Mutating an antibody against an Exiguobacterium DUF4440 protein

The target was a DUF4440 domain-containing protein from Exiguobacterium: METINLKQLSDERAALQVKGDLDAMRGIMHDEFRYVDSSGRQFDKETFLDQFVDPASVQWITQETVTFDETVAGEIALVQLLLEERFILGTNAYEGRFWVLHVYVKQEDTWLWQGGQSTMIHEV

The starting binder was an antibody Fv: VH: EVQLVESGGGLVQPGGSLKLSCAASGFTSTFYILHWVRQASGKGLEWVGRIRTIDEDYATAYAASMRGRLTISRDDSKNTAFLQMNSLKSDDTAMYYCVINNGFDLKQWGQGTLVTVSS VL: DIVMTQSPLSLSVTPGEPASISCRSSQSLLLGSGYNMLEWYLQKPGQSPQPLIYLASNRFSGVPDRFSGSGSGTDFTLKIIRVEAEDAGTYYCMQALQDPLTFGQGTRLEIK

The two are predicted to dock like this:
Amino acid sequence: METINLKQLSDERAALQVKGDLDAMRGIMHDEFRYVDSSGRQFDKETFLDQFVDPASVQWITQETVTFDETVAGEIALVQLLLEERFILGTNAYEGRFWVLHVYVKQEDTWLWQGGQSTMIHEV
Amino acid sequence: EVQLVESGGGLVQPGGSLKLSCAASGFTSTFYILHWVRQASGKGLEWVGRIRTIDEDYATAYAASMRGRLTISRDDSKNTAFLQMNSLKSDDTAMYYCVINNGFDLKQWGQGTLVTVSS
Amino acid sequence: DIVMTQSPLSLSVTPGEPASISCRSSQSLLLGSGYNMLEWYLQKPGQSPQPLIYLASNRFSGVPDRFSGSGSGTDFTLKIIRVEAEDAGTYYCMQALQDPLTFGQGTRLEIK
């Protein structure tokens, strides 16, 4: 029985997204992956890869985990993150902080990223 | 409070030079692409140029009508950008604005600085 | 350069009534990310442009929910569900997809 370090897996996920490594990212994602972004858009595995990971679609500069909280219930883990993100779309640079809930599932002896949802933090 | 303040406008003769400043205050981040946009009296909005972040080596681009006459720079230690304009013409008379995205869902325009090119 | 075309160029609206402004681009503003790189602004006389909508359909922080944006690709619409006196001014769409940034010619909204 190997103890999984979900913090390390979560950091790897962020690094893969910034790197735009489609093959490696696909390898840590569950085939039934689902995501909802901060604008309310819905994604499956291939649309998430095409729209959020592919460097031709988004130029990620950084994605930093500010806080990390996990709850493991058997073969399911909930991971709540505070992320600071920097990315470029078209002619604008964007940065923001997001509350993010991710779900990981254990399949065999491997944890896979099952999906999640992002909520933007508005600073006034 | 978050603000962009342009300065350095004024009256200048044709062929002259002017340096505009855009000072950002109320936030410390420098992760933004800064655009200069102008508006002649009674006219629409016209893009002048932009400067990217340090992550993109401060790359600049300029409107074709202004090419060769402009230099955009920035000093991130002061959170300030500059627009150096040379060989000014009467049709460069306009209000000049700086514009950034400040975060994801915030957009900041300055109040503008007036440039008048007249003999 | 991407040409932005607004219609109508002028609109007169009774307070409390809806308003709708159209913007069309000469090429698609849709990125591979699924975002439409279109923004809407209001400029009141003597003021700098005031941000309303980003990414075609999202309100900038502090913008009243009576403003909404819609559309994708080349056709976009700004709607005001109940116009107020403070909404008077000139509305601009702008594409943020590529240099040079380009603006629509403006739609003047008058309150009657």
């Amino acid at each position: 029985m190997e103890t999984i370090n979900l913090k390390q897996l979560s950091d790897e996920r962020a690094a893969l997204q910034v790197k735009g490594d489609l093959d490696a990212m696909r390898g840590i994602m569950h085939d039934e992956f689902r995501y909802v972004d901060s604008s309310g858009r819905q994604f499956d595995k291939e649309t998430f890869l095409d729209q959020f990971v592919d460097p031709a679609s988004v130029q990620w500069i950084t994605q930093e985990t500010v806080t990390f909280d996990e709850t493991v219930a058997g073969e399911i883990a909930l991971v709540q993150l505070l992320l600071e993100e920097r990315f470029i779309l078209g002619t604008n640079a964007y940065e923001g902080r997001f509350w993010v809930l991710h779900v990981y599932v254990k399949q065999e002896d491997t944890w896979l990223w099952q999906g999640g949802q992002s909520t933007m933090i508005h600073e006034v | 409070e978050v603000q962009l303040v342009e300065s350095g406008g004024g009256l200048v003769q044709p062929g002259g030079s002017l340096k505009l400043s855009c000072a950002a205050s109320g936030f410390t981040s420098t992760f933004y692409i800064l655009h200069w946009v102008r508006q002649a009296s009674g006219k629409g909005l016209e893009w002048v140029g932009r400067i990217r972040t340090i992550d993109e080596d401060y790359a600049t681009a300029y409107a074709a009508s202004m090419r060769g006459r402009l230099t955009i720079s920035r000093d991130d230690s002061k959170n300030t950008a500059f627009l150096q304009m040379n060989s000014l013409k009467s049709d460069d008379t306009a209000m000049y604005y700086c514009v950034i995205n400040n975060g994801f869902d915030l957009k900041q325009w300055g109040q503008g600085t007036l440039v008048t090119v007249s003999s | 350069d991407i040409v932005m075309t607004q219609s109508p160029l002028s609109l007169s609206v009774t307070p409390g009534e809806p308003a709708s402004i159209s913007c069309r681009s000469s090429q698609s503003l849709l990125l591979g990310s699924g975002y439409n790189m279109l923004e809407w602004y209001l400029q009141k006389p003597g003021q700098s442009p005031q941000p309303l909508i980003y990414l075609a359909s999202n309100r900038f922080s502090g913008v009243p929910d009576r403003f909404s944006g819609s559309g994708s690709g080349t056709d976009f619409t700004l709607k005001i569900i109940r116009v107020e006196a403070e909404d008077a001014g000139t509305y601009y769409c702008m594409q943020a997809l590529q240099d040079p940034l380009t603006f629509g010619q403006g739609t003047r909204l008058e309150i009657k």

The site centered on a target hairpin, two strands joined by a turn at Gly90 and Thr91. Hydrophobic Ile88 and Leu89 preceded the turn, and Asn92, Ala93 and Tyr94 followed it. Binder residues carry H: (heavy) or L: (light) and are numbered sequentially along each chain; unprefixed residues are the target's.

All structures and binding changes here were computed, and only experiments could confirm them. Each round mutated the reference, the best design so far, and only improvements were carried forward.

Round 1 tried H:F31E/L:S33N/L:G34D. In CDR-H1, H:Phe31 lay across Ile61 and both hairpin strands. In CDR-L1, L:Ser33 hydrogen-bonded to Arg41 through its backbone, and L:Gly34 grazed that arginine. Predicted affinity decreased sharply. No reliable binding pose emerged, perhaps because a charged glutamate suited the aromatic ring's patch poorly.

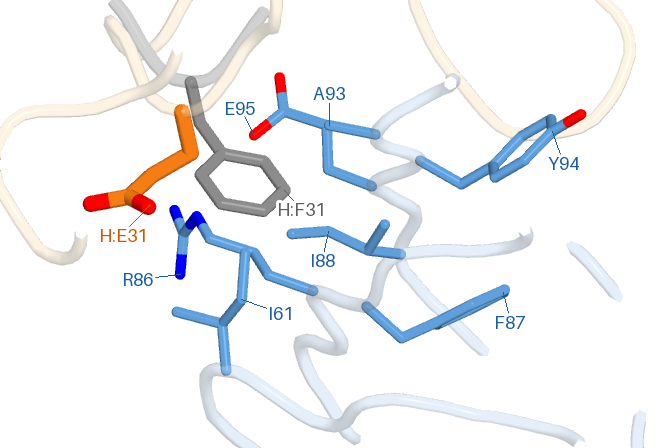
H:F31E is shown with Ile61, Arg86 and Tyr94, with the old side chain gray, the new one orange and target residues blue. Only one of the repeated predictions is pictured each time, with dashes for its possible hydrogen bonds; only those that persist from model to model count as bonds in the text.

Round 2, H:F31S/L:L55Y, replaced the same phenylalanine and a CDR-L2 leucine that brushed Tyr94. Predicted affinity decreased. L:Tyr55 hydrogen-bonded to Tyr94, but H:Ser31 reached only Arg86 and Glu95, so lost ring packing probably outweighed the new bond.

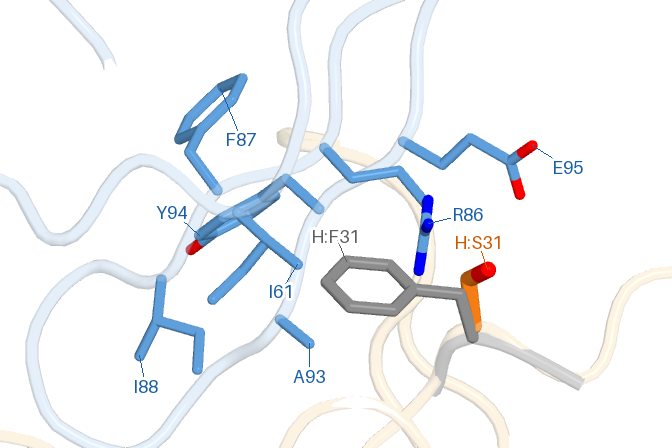
H:F31S is shown with Ile61, Arg86 and Glu95.

Round 3 made H:Y32H/H:I33Y/H:F104H. H:Tyr32 grazed Ala93, H:Ile33 rested on Asn92 and Ala93, and H:Phe104 in CDR-H3 met Phe87, Tyr94 and Met120. The set lowered predicted affinity. H:His104 lost Phe87 and a backbone bond to Glu95, while H:Tyr33 spread onto Ile88 and Thr91. Neighboring contacts shifted, suggesting that the tyrosine crowded the hairpin.

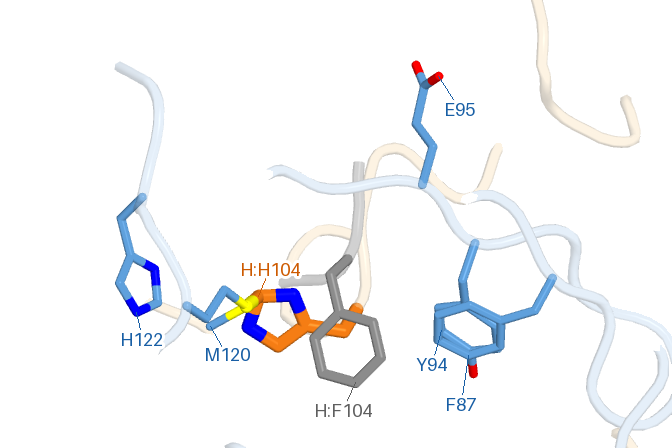
H:F104H appears with Phe87, Tyr94 and Met120.

Round 4 combined H:Y32L/H:N101R/L:Y35S. H:Tyr32 was peripheral, H:Asn101 hydrogen-bonded to Asn92, and L:Tyr35 leaned on Arg41 and Leu89. A large decrease in predicted affinity followed. L:Ser35 hardly reached its neighbors. H:Arg101 still bonded to Asn92, but H:Ile33 and H:Lys107 lost that residue, so the long arginine may have disturbed its surroundings.

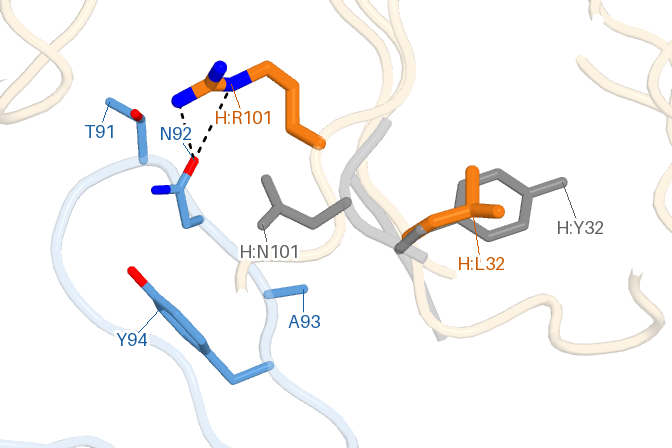
H:N101R and H:Y32L appear with Asn92 and Ala93.

Round 5 tested L:Y35N/L:A96S/L:L101N. Besides the tyrosine on Arg41 and Leu89, it changed two CDR-L3 residues holding Thr91, L:Ala96 by backbone hydrogen bonds and L:Leu101 by packing. Predicted affinity increased, making this the reference. L:Asn35 made little contact, L:Ser96 kept the backbone bonds, and L:Asn101 both packed against and hydrogen-bonded to Thr91. A polar partner plausibly suited the threonine's hydroxyl.

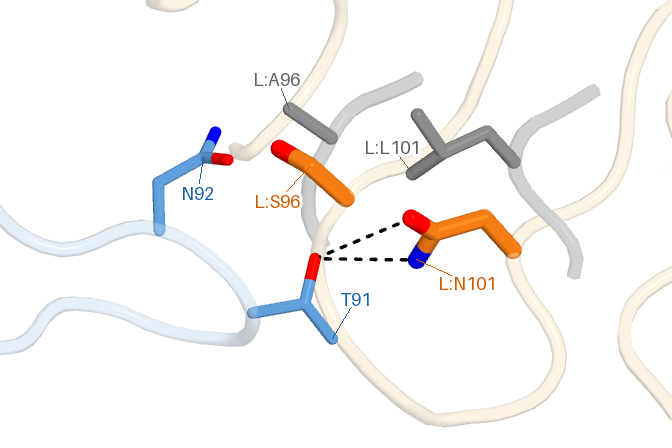
L:A96S and L:L101N are shown with Thr91 and Asn92.

Round 6, H:R52F/L:L97Q/L:N101L, changed that Thr91-bonded asparagine and two residues that skimmed the hairpin tip. Predicted affinity went down. H:Phe52 found no lasting contact, L:Gln97 stayed marginal, and L:Leu101 packed without the hydrogen bond. This supported a role for the bond, without isolating it.

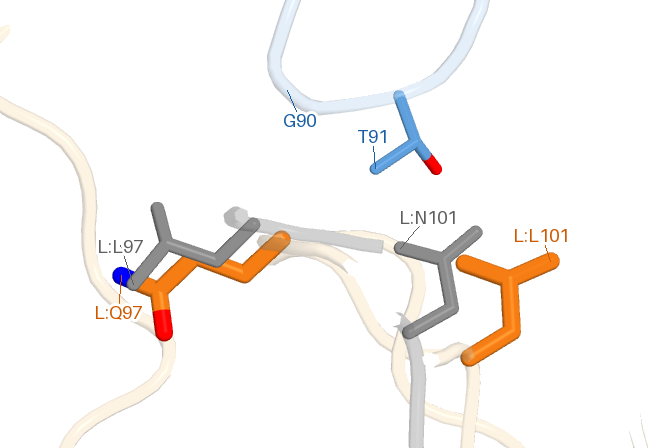
L:N101L and L:L97Q are shown with Gly90 and Thr91.

Round 7 altered CDR-L1 with L:L31V/L:G32L/L:S33M. L:Leu31 sat against Leu89, L:Gly32 brushed Ser57, and L:Ser33 contacted Arg41 and Ser57. The result was lower predicted affinity. L:Leu32 and L:Met33 added packing, including on Ala56 and Val58 respectively, but L:Val31 nearly lost Leu89. Reach at position 31 may have mattered more than bulk nearby.

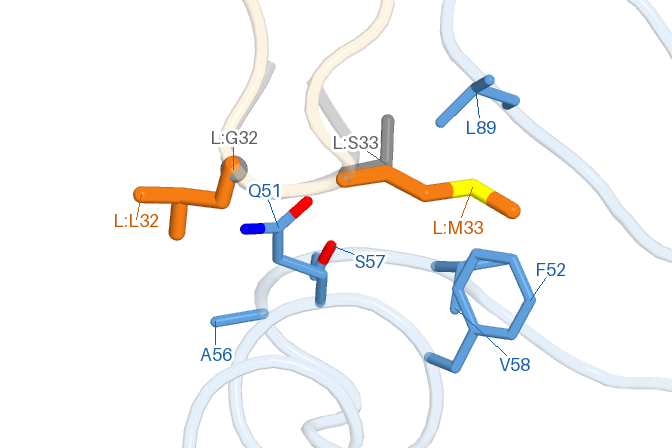
L:S33M and L:G32L appear with Ala56, Ser57, Val58 and Leu89.

Round 8 introduced H:S29Y/H:E56S/L:L55I. H:Ser29 hydrogen-bonded to Glu95, H:Glu56 lay against Ile88, and L:Leu55 grazed Tyr94. Predicted affinity decreased. Both heavy-chain positions lost their partners, which closer packing of L:Ile55 on Tyr94 apparently could not offset.

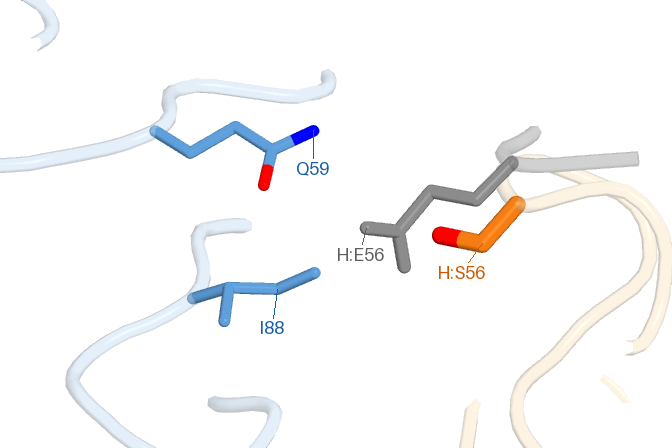
H:E56S appears with Gln59 and Ile88.

Round 9 tried H:F31Y/H:I33K/L:S33D, replacing two hydrophobic residues on the hairpin and the serine beside Arg41 and Ser57. Predicted affinity fell. H:Tyr31 lost Ile61 and Phe87, while H:Lys33 bonded to the Thr91 backbone and H:His35 let go of it. L:Asp33 landed near Asp50 and Asp54, where like charges probably repelled.

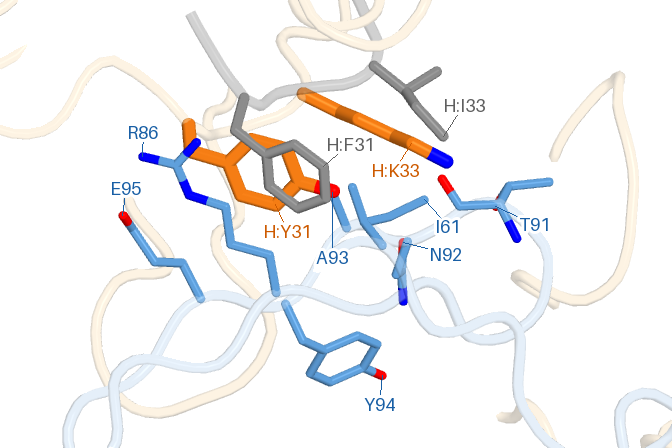
H:F31Y and H:I33K are shown with Ile61, Arg86, Thr91 and Ala93.

Round 10 made H:D105F/L:L97M/L:D99N. In the reference, H:Asp105 only brushed His122, and both light-chain residues skimmed Thr91. Predicted affinity was essentially unchanged. The light-chain positions stayed marginal, and H:Phe105 packed against Met120 and His122. The contacts did not explain why this brought no gain.

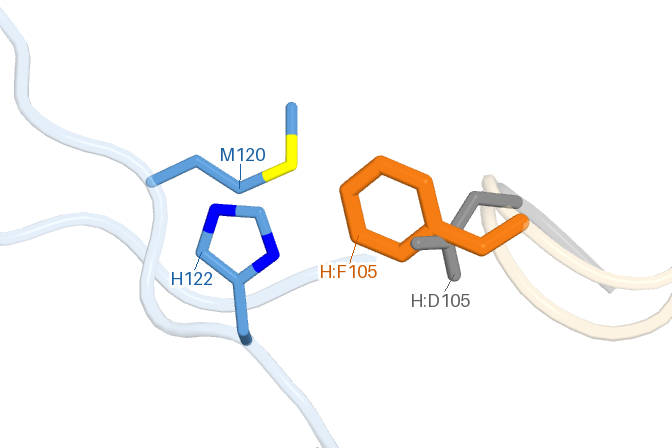
H:D105F is shown with Met120 and His122.

Round 11 tested H:S29A/H:H35T/L:D99N. H:Ser29 hydrogen-bonded to Glu95 and H:His35 to the Thr91 backbone, while L:Asp99 grazed Thr91. These mutations decreased predicted affinity. Neither smaller heavy-chain residue kept its bond, a likely cause even though H:Asn102 picked up Glu95.

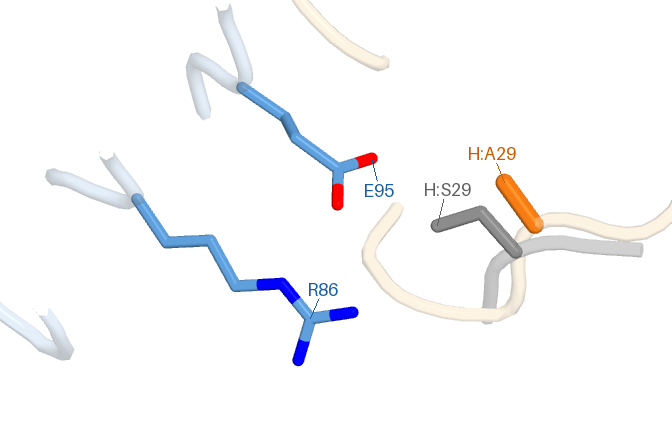
H:S29A appears with Arg86 and Glu95.

Round 12, H:I33L/L:Q98E, changed the isoleucine on Asn92 and Ala93 and a glutamine at the edge of Thr91. Predicted affinity declined. H:Leu33 traded Asn92 for Thr91, and L:Glu98 remained peripheral. Isoleucine's branching may have fitted better, though the added charge could also have contributed.

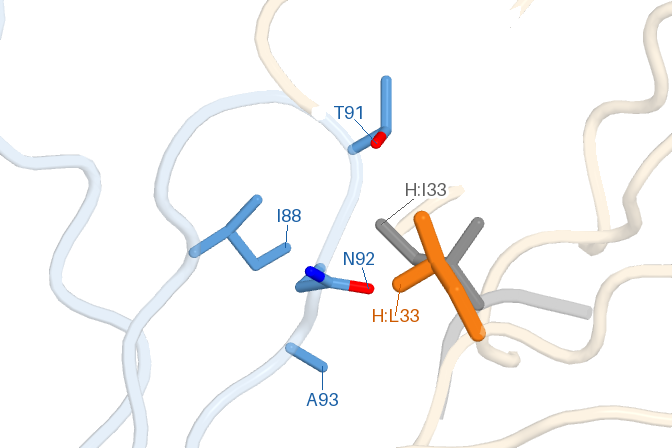
H:I33L appears with Thr91, Asn92 and Ala93.

Round 13 paired H:T53Y/L:L31Y. H:Thr53 in CDR-H2 had no lasting contact, and L:Leu31 rested on Leu89. Predicted affinity increased, and this became the reference. H:Tyr53 reached Ile88, L:Tyr31 spanned Ser57 and Leu89, and the adjoining CDR-L1 backbone bonded to Ala56 and Ser57. The rings probably covered the hairpin's hydrophobic side chains more fully.

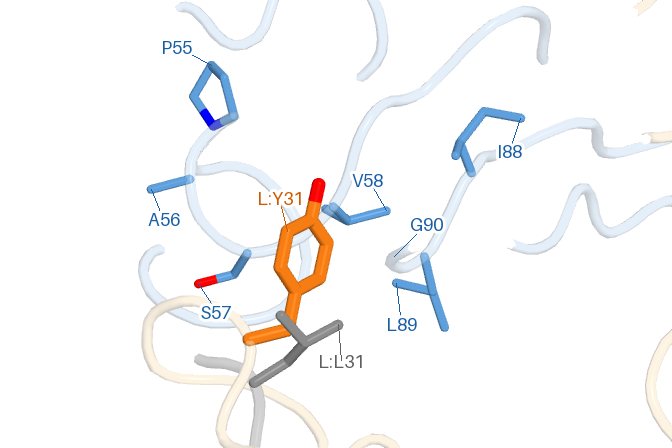
L:L31Y is shown with Ala56, Ser57 and Leu89.

Round 14 combined H:Y32L/H:F104P/L:S57F. H:Tyr32 grazed Ala93, H:Phe104 met Phe87, Tyr94 and Met120, and L:Ser57 in CDR-L2 had no stable partner. Predicted affinity rose, and all three mutations were kept. H:Leu32 stayed peripheral, H:Pro104 retained Tyr94 and Met120, and L:Phe57 settled against Ser39 and Arg41. That new patch, or a loop stiffened by proline, may have helped.

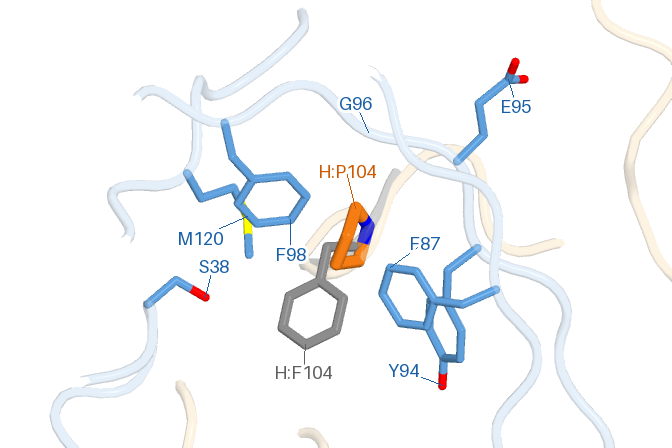
H:F104P is shown with Phe87, Tyr94 and Met120.

Round 15 tried H:R52I/L:N35Y. By then H:Arg52 had no consistent contact, and L:Asn35 hydrogen-bonded to Arg41. Predicted affinity decreased steeply. H:Ile52 reached Ile88, and L:Tyr35 exchanged the bond for packing on Gln51 and Leu89. Meanwhile H:Phe31 lost Ile61, Arg86 and Ala93, suggesting that the new packing shifted the antibody off an established patch.

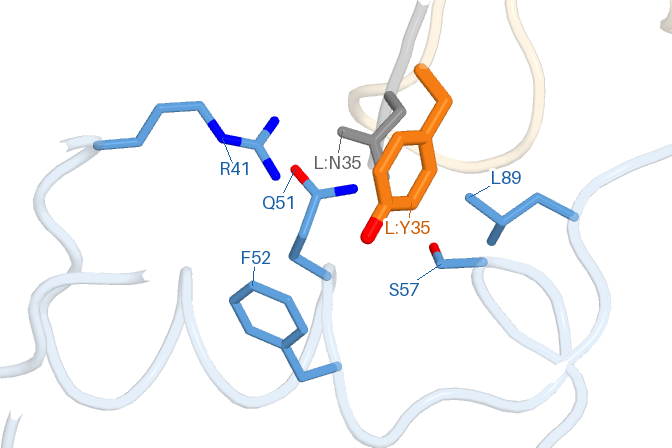
L:N35Y appears with Arg41, Gln51 and Leu89.

The best design came from round 14, with predicted affinity far above the start and a confidently modelled interface. It carried H:Y32L/H:T53Y/H:F104P and L:L31Y/L:Y35N/L:S57F/L:A96S/L:L101N.

Its sequence was: VH: EVQLVESGGGLVQPGGSLKLSCAASGFTSTFLILHWVRQASGKGLEWVGRIRYIDEDYATAYAASMRGRLTISRDDSKNTAFLQMNSLKSDDTAMYYCVINNGPDLKQWGQGTLVTVSS VL: DIVMTQSPLSLSVTPGEPASISCRSSQSLLYGSGNNMLEWYLQKPGQSPQPLIYLAFNRFSGVPDRFSGSGSGTDFTLKIIRVEAEDAGTYYCMQSLQDPNTFGQGTRLEIK

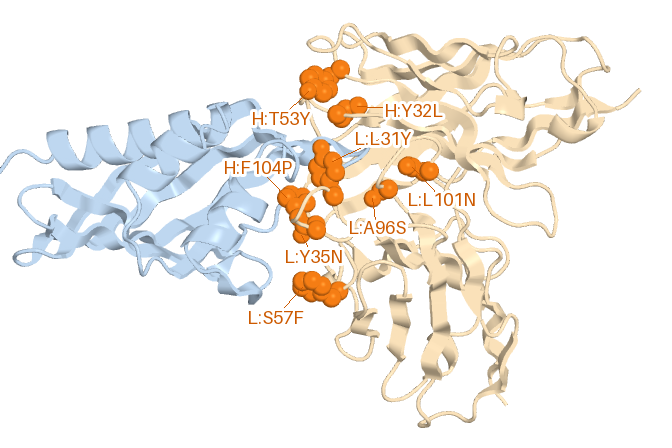
The final complex shows the target in pale blue and the binder in pale orange, with side chains that differ from the start as orange spheres.

Because mutations came in groups, preferences at single positions remained inferences. The predictions favored polar partners at the hairpin tip: H:His35, L:Asn101 and the L:Ser96 backbone for Thr91, and H:His35 and L:Glu39 for Asn92. Around it they favored aromatic packing, with H:Phe31 on Ile61 and the strands, H:Tyr53 on Ile88, L:Tyr31 on Leu89 and L:Phe57 on Ser39 and Arg41. H:Ile33 suited Asn92 and Ala93, H:Pro104 sufficed against Tyr94 and Met120, and small polar H:Ser29 and L:Asn35 served Glu95 and Arg41. The predictions disfavored replacing H:Phe31 or H:Ile33, putting long cationic side chains beside Asn92, bringing an acid near Asp50 and Asp54, and adding bulk at the expense of established hydrogen bonds.